The antibody covers one face of a β-sheet on a MaoC-like domain-containing protein from unclassified Actinomycetota, along with a loop near the N-terminus. This surface mixes exposed backbone and small nonpolar patches with acidic and arginine side chains. Every structure and binding outcome here is computed, and nothing has been measured.

Target sequence: MPAAPLPLPGERLATLRVGASRADLLEYASASGDWNPIHWDHRAARAAGLPGTIVHGLLMSAWMIRAASRLAPGPRPLATMRARFRSPLRPGIGAELGGSVLAVEDDGAEIDLTLGSGGDSMVTARVRVTR

Starting antibody Fv: VH: EVQLVESGGGLVQPGGSLRLSCAASGFTFSYGVMHWVRQAPGKGLEWVASIHTGTGRTSYADSVKGRFTISADTSKNTAYLQMNSLRAEDTAVYYCAREYYGRGSSPFTLYYWGQGTLVTVSS VL: DIQMTQSPSSLSASVGDRVTITCRASQSIGFKLAWYQQKPGKAPKLLIYSADNLQSGVPSRFSGSRSGTDFTLTISSLQPEDFATYYCQQGSPFSPPLTFGQGTKVEIK

The predicted pose of the binder on its target:
Amino acid sequence: MPAAPLPLPGERLATLRVGASRADLLEYASASGDWNPIHWDHRAARAAGLPGTIVHGLLMSAWMIRAASRLAPGPRPLATMRARFRSPLRPGIGAELGGSVLAVEDDGAEIDLTLGSGGDSMVTARVRVTR
Amino acid sequence: EVQLVESGGGLVQPGGSLRLSCAASGFTFSYGVMHWVRQAPGKGLEWVASIHTGTGRTSYADSVKGRFTISADTSKNTAYLQMNSLRAEDTAVYYCAREYYGRGSSPFTLYYWGQGTLVTVSS
Amino acid sequence: DIQMTQSPSSLSASVGDRVTITCRASQSIGFKLAWYQQKPGKAPKLLIYSADNLQSGVPSRFSGSRSGTDFTLTISSLQPEDFATYYCQQGSPFSPPLTFGQGTKVEIK
Repeated sequence: MPAAPLPLPGERLATLRVGASRADLLEYASASGDWNPIHWDHRAARAAGLPGTIVHGLLMSAWMIRAASRLAPGPRPLATMRARFRSPLRPGIGAELGGSVLAVEDDGAEIDLTLGSGGDSMVTARVRVTR
Repeated sequence: EVQLVESGGGLVQPGGSLRLSCAASGFTFSYGVMHWVRQAPGKGLEWVASIHTGTGRTSYADSVKGRFTISADTSKNTAYLQMNSLRAEDTAVYYCAREYYGRGSSPFTLYYWGQGTLVTVSS
Repeated sequence: DIQMTQSPSSLSASVGDRVTITCRASQSIGFKLAWYQQKPGKAPKLLIYSADNLQSGVPSRFSGSRSGTDFTLTISSLQPEDFATYYCQQGSPFSPPLTFGQGTKVEIK
């Protein structure tokens, strides 16, 4: 099958709403093996200095990689990511994922991504997608 | 070798209309976002509008929504700002500016600027 | 909406002085902050992108830094050609995409 066309430099990701329920975090913990209690035990999160339980960093990374891969679709894309986690996301709180294409090469694209909630930038990332 | 050249500024009465042009060269015109940024005399910089010249996606500052329209003509490598229902507070030098796209570049950053064109809205 | 507050609004300094200008974002913006220089009668010129990256052709006496939502432009040894107004600017994939600080006018004594 022919590969889909690469995006244009400067092309923006349509804003996506993302989030996870408490149940989603338990399912993720089971699938990933990350049972750190800050993700499911409110008292453990408070003892760690957090306002309550928080979404897994790797789950947020997965949302961002999936979104970037849709901008440069291919039969089996490879993605690499460099992210900065600025503040945690609470379960049940909605977040917005936006971004833009920074660079396009023959075999892929570099995507700049921001995950934000309430106007704050919570996670920023650069994702390179190769197809 | 990137060049951005604005034109179309002038004196206009309140309620009038004016069309600004930004002729571009030295890059692939359909790749990326062009912006209009204005500066009132003695004042700071204010973002006005943006267009991705390849996709046609636009954005506007609240102060100009419904009055200004940004557009582009890829056959002429030119972006436009149609300004309607002009007010005295629209008096400014209008710059066109462009982002740069490459590995390690910064999005939403104005790497290239034109020299500006003056719009004066006065009776 | 994100607001960028620059300080000071103006300053006077002598050639050779170390000059610092600050810009505070009303919300977390990460490193998505640029600095521009504008000389009288001229278009703005990019100095710093992504908070701390020096644009090509900009003298090494200019540098940028970030601490949380506070951003600093530093001129390590002020030169006569550095008389200008300096603007910070944040960028966002959300609305509004670009927001400028009010500017800082640097005057040479």

Residues are numbered sequentially along each chain, without an antibody numbering scheme. Each variant is compared with the incumbent, the best design so far, and its swaps carry forward only if it ranks higher.

Variant 1 combines light-chain G30D and P93G, and ranks lower. In CDR-L1, the new aspartate gains a salt bridge to target Arg86 and a hydrogen bond to target Thr124. In CDR-L3, however, removing proline gives up contact with target Gly98, Gly99 and Thr114, and neighbouring light-chain Phe94 loses part of its footing. The rigid ring may brace this loop in a way the added polar contacts cannot offset.

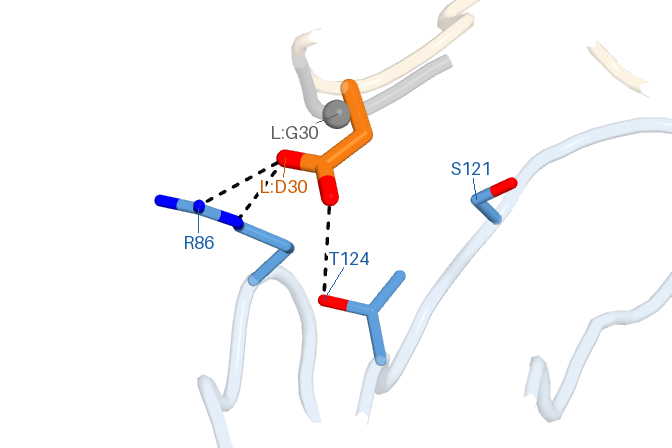
Light-chain G30D beside target Arg86, Ser121 and Thr124, with the old side chain gray, the new one orange and target residues blue. Each close-up shows one of several predicted models, with close polar atoms joined by dashes; the text goes by what most predictions agree on, which may be fewer bonds.

Variant 2, with heavy-chain Y101L and light-chain S50L, also ranks lower. Leucine in CDR-H3 meets target Pro9 and Gly10 just as tyrosine does, while the CDR-L2 position only grazes target Arg126 either way. Heavy-chain Glu99 even gains a salt bridge to target Arg12, so the contacts do not explain the drop.

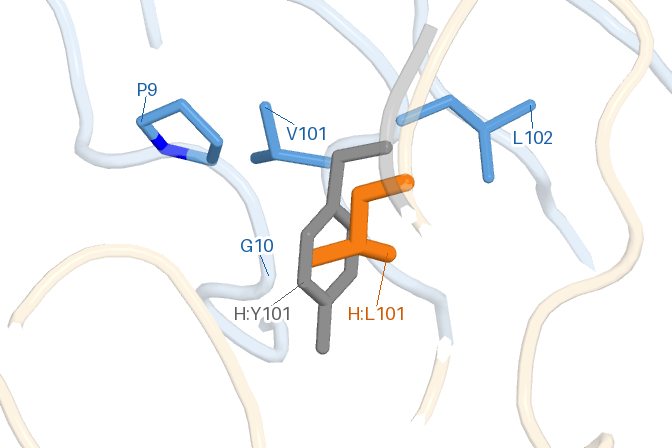
Heavy-chain Y101L near target Pro9, Gly10 and Leu102.

Heavy-chain P107Y and light-chain K32Y put variant 3 far lower. The CDR-H3 proline rests against target Leu102 and Asp112, whereas tyrosine contacts target Ser100 and Leu102. In CDR-L1, lysine forms a salt bridge with target Asp112 and a hydrogen bond with target Thr114; its replacement offers the aspartate a neutral hydrogen bond instead. Losing the charge pair and fitting two bulky rings into one area could both be costly.

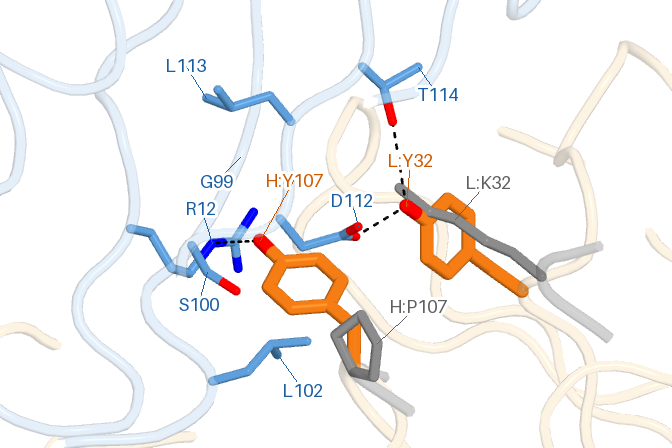
Heavy-chain P107Y and light-chain K32Y around target Ser100, Leu102, Asp112 and Thr114.

Variant 4 carries heavy-chain T55L and light-chain F94M, and ranks lower. The CDR-H2 leucine keeps threonine's contact with target Glu11 and adds target Leu8. Phenylalanine lies across target Glu96, Leu97, Gly98 and Thr114, but methionine only brushes the glutamate. Glycine leaves a strand's backbone exposed, which probably suits a flat ring better than a flexible chain.

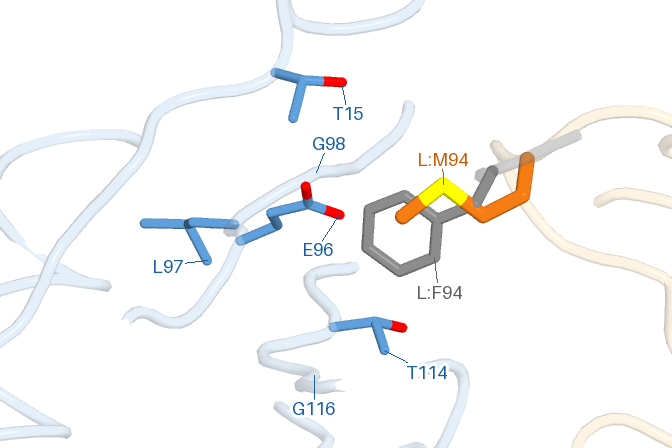
Light-chain F94M over target Glu96, Leu97, Gly98 and Thr114.

With heavy-chain H52N and light-chain I29L, variant 5 ranks lower. The CDR-H2 histidine touches target Leu8 and Gly10 and hydrogen-bonds to the backbone of target Pro9. Asparagine makes only a bond to the target Gly10 backbone, and heavy-chain Gly32 loses its own bond to the loop. The CDR-L1 leucine, like isoleucine, makes only glancing contact, so the missing histidine ring is the likelier cause.

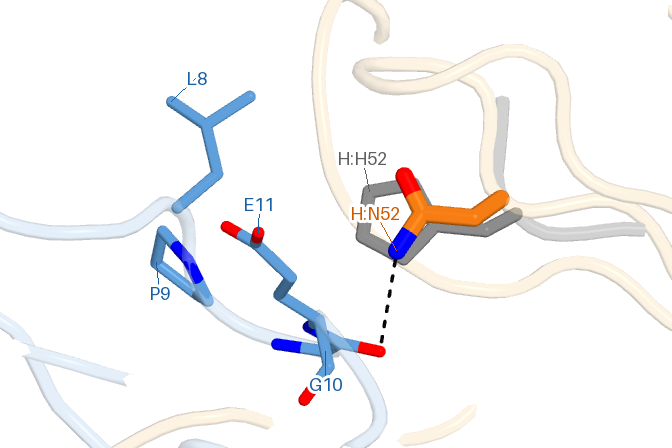
Heavy-chain H52N against target Leu8, Pro9, Gly10 and Glu11.

Variant 6 pairs heavy-chain G32N with heavy-chain P107I and ranks lower. Asparagine in CDR-H1 loses glycine's backbone hydrogen bond to target Pro9. Isoleucine keeps contact with target Asp112 but trades target Leu102 for Ser100. Either swap could be responsible, although the result fits the idea that compact proline suits this spot.

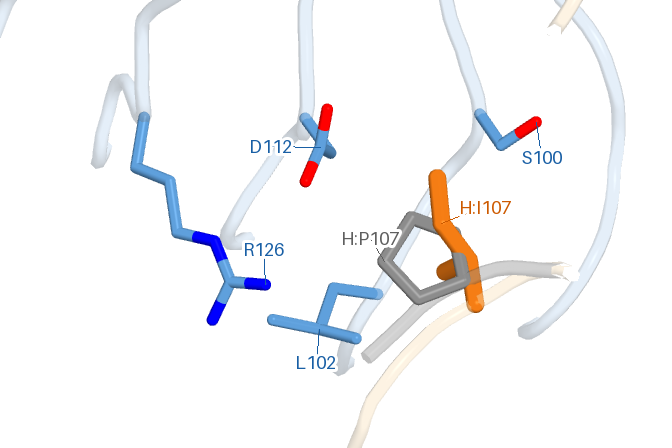
Heavy-chain P107I among target Ser100, Leu102 and Asp112.

Heavy-chain S59Y and S105Q leave variant 7 about level with the incumbent. Tyrosine reaches target Arg12, which the serine it replaces does not steadily touch, without any evident net benefit. Heavy-chain position 105 binds target Arg126 through its backbone, so glutamine can preserve that hydrogen bond.

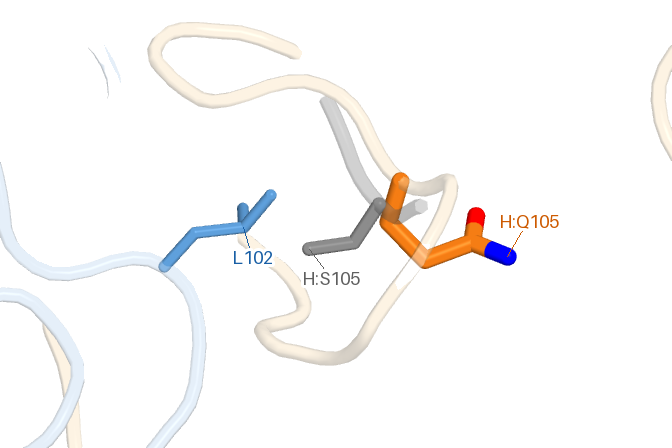
Heavy-chain S105Q near target Leu102.

Variant 8 brings together heavy-chain S105T and light-chain I29L, and ranks higher. Threonine retains the backbone bond to target Arg126, and leucine now settles against target Ser121. Two backbone bonds disappear, from heavy-chain Gly32 to target Pro9 and from light-chain Ser28 to target Ser121, so the contacts explain little of the gain. Branched threonine might steady CDR-H3, but neither swap is tested alone, and I29L also appears in the lower-ranking variant 5. Both swaps enter the new incumbent.

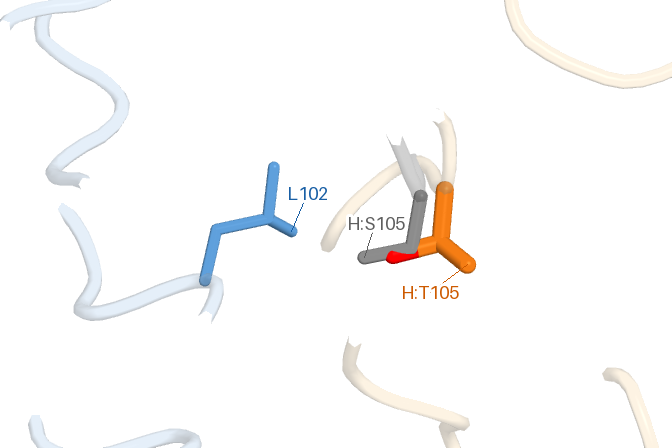
Heavy-chain S105T near target Leu102.

For variant 9, heavy-chain T55G and light-chain F31A leave the ranking essentially unchanged. Glycine gives up contact with target Glu11, though heavy-chain His52 picks that residue up and heavy-chain Gly32 recovers its backbone bond. Alanine sheds most of phenylalanine's contact with target Arg84 and Arg86. Aromatic rings often pair well with arginine, but this one seems dispensable.

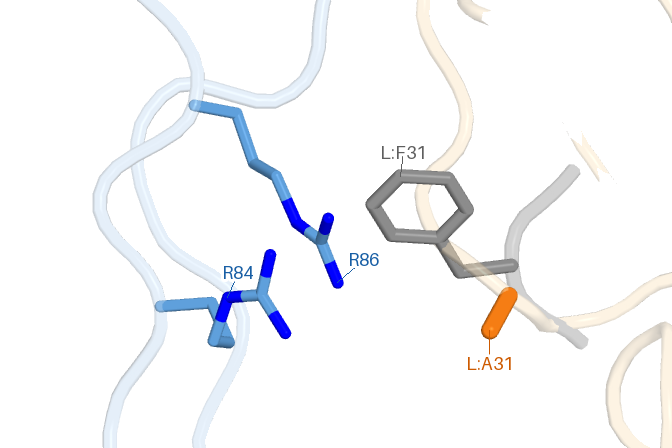
Light-chain F31A beside target Arg84 and Arg86.

Variant 10 introduces heavy-chain Y101H and light-chain F94H, and ranks far lower. The heavy-chain histidine keeps target Pro9 and Gly10 and adds target Leu102. The light-chain histidine only skims the patch that phenylalanine covers, and adjacent light-chain Pro93 loses a backbone bond to target Arg12. Read alongside variant 4, this suggests the patch needs a ring that is hydrophobic as well as flat, though the heavy-chain swap may share the cost.

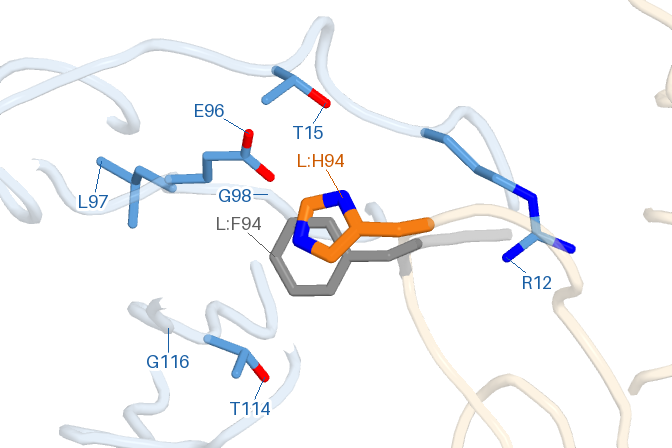
Light-chain F94H over target Thr15, Glu96, Leu97, Gly98 and Thr114.

Heavy-chain G102S with light-chain K32N, variant 11, ranks lower. Serine preserves glycine's backbone hydrogen bond to target Leu102. Asparagine, shorter than lysine and uncharged, loses the salt bridge to target Asp112 and the bond to target Thr114. As in variant 3, the drop accompanies removal of the positive charge facing that aspartate.

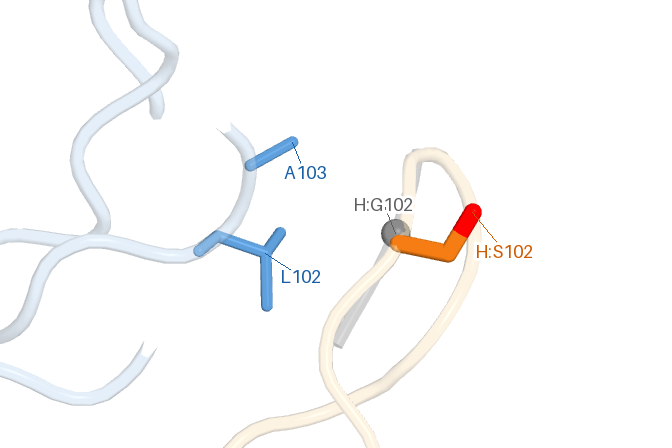
Heavy-chain G102S beside target Leu102 and Ala103.

Variant 12 makes light-chain swaps F31L and S95D, and ranks higher. In CDR-L3, aspartate turns serine's faint contact with target Arg12 into a salt bridge. Leucine has no lasting target contact, but nearby light-chain Leu29 and Gly30 gain backbone bonds to target Gly119 and Ser121, respectively. Since removing the ring brings no net change in variant 9, the charge pair is a plausible source of the gain, though a resettled CDR-L1 could also contribute. Both swaps carry forward.

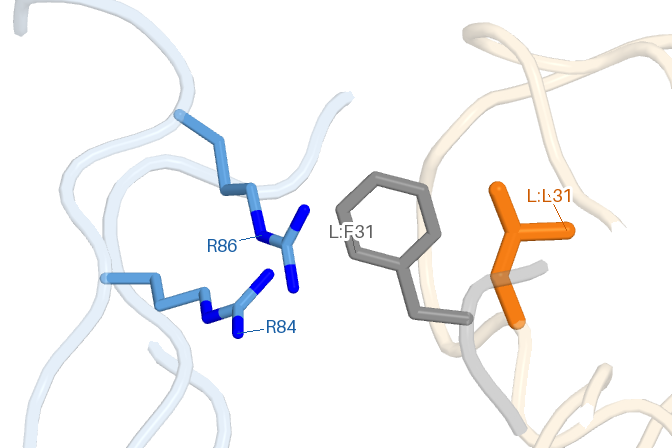
Light-chain F31L beside target Arg84 and Arg86.

Variant 13, combining heavy-chain Y31G and light-chain S92Y, ranks lower. The CDR-H1 tyrosine covers target Leu8 and Pro9, and glycine leaves that nonpolar patch almost bare. The new light-chain tyrosine finds no stable partner on the target, while light-chain Ser28 and Leu29 lose their backbone bonds to target Gly119. Both losses may matter.

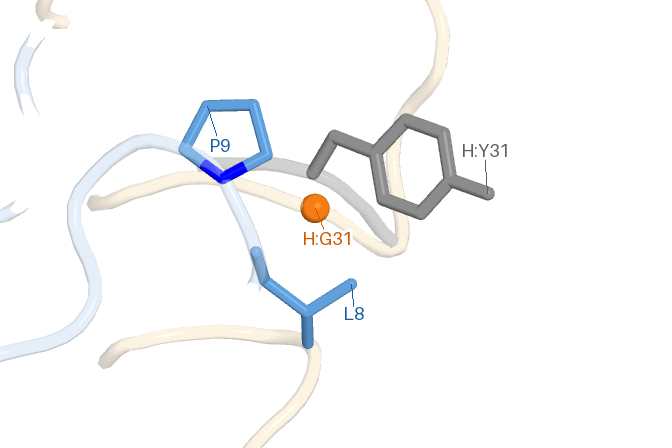
Heavy-chain Y31G next to target Leu8 and Pro9.

Heavy-chain Y31M and R57Q bring variant 14 out roughly even with the incumbent. Methionine maintains contact with target Leu8 and Pro9, suggesting that nonpolar bulk is enough there. Glutamine removes a positive charge close to target Arg12, and heavy-chain Ser59 gains a hydrogen bond to that arginine. However, the swapped residue and heavy-chain Phe108 both lose close contact with it, perhaps cancelling the benefit.

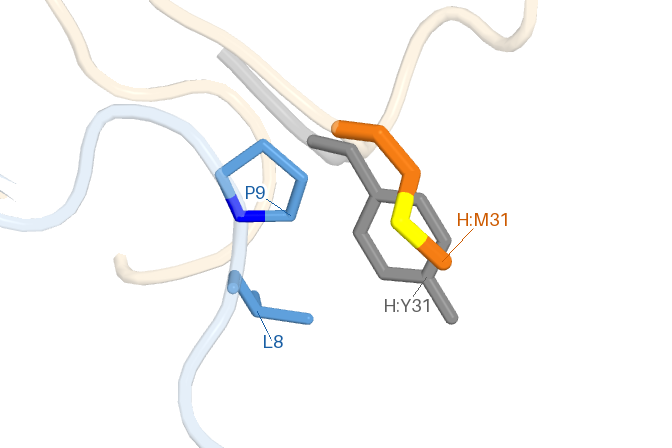
Heavy-chain Y31M next to target Leu8 and Pro9.

The best design is variant 12, carrying heavy-chain S105T and light-chain I29L, F31L and S95D. It ranks far higher than the starting antibody, and its interface is predicted with confidence.

Final antibody Fv: VH: EVQLVESGGGLVQPGGSLRLSCAASGFTFSYGVMHWVRQAPGKGLEWVASIHTGTGRTSYADSVKGRFTISADTSKNTAYLQMNSLRAEDTAVYYCAREYYGRGTSPFTLYYWGQGTLVTVSS VL: DIQMTQSPSSLSASVGDRVTITCRASQSLGLKLAWYQQKPGKAPKLLIYSADNLQSGVPSRFSGSRSGTDFTLTISSLQPEDFATYYCQQGSPFDPPLTFGQGTKVEIK

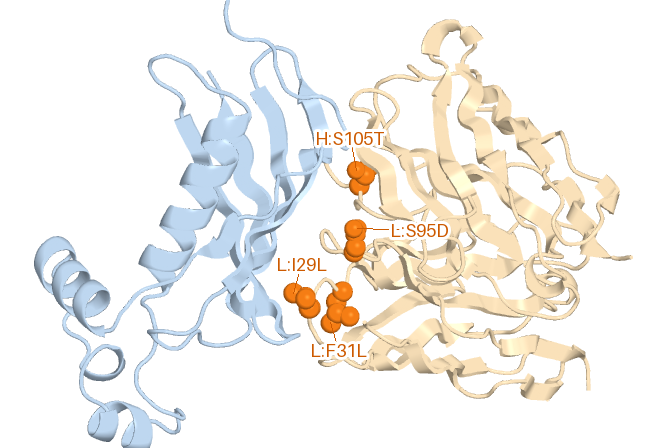
The whole final complex, with the target pale blue, the binder pale orange and side chains that differ from the start as orange spheres.

On the target's sheet, the predictions favor a flat, hydrophobic ring over Glu96, Leu97, Gly98 and Thr114, supplied by light-chain Phe94. They also favor compact prolines at light-chain 93 and heavy-chain 107. Two charged target residues appear to want opposite charges: Asp112 pairs with light-chain Lys32, and Arg12 with light-chain Asp95.

Along the target loop from Leu8 to Glu11, the models prefer nonpolar bulk at heavy-chain 31, a ring that can hydrogen-bond at heavy-chain 52 and, less clearly, tyrosine at heavy-chain 101. Backbone bonds complete the interface, joining CDR-H3 to target Leu102 and Arg126, and CDR-L1 to target Gly119 and Ser121. Heavy-chain 55 and light-chain 31 look tolerant of smaller residues.

The predictions argue against polar or flexible replacements for light-chain Phe94, neutral ones for light-chain Lys32, bulkier ones for heavy-chain Pro107, and trading an established nonpolar contact for a new one elsewhere. Because every variant changes two residues, each single-position preference remains an inference.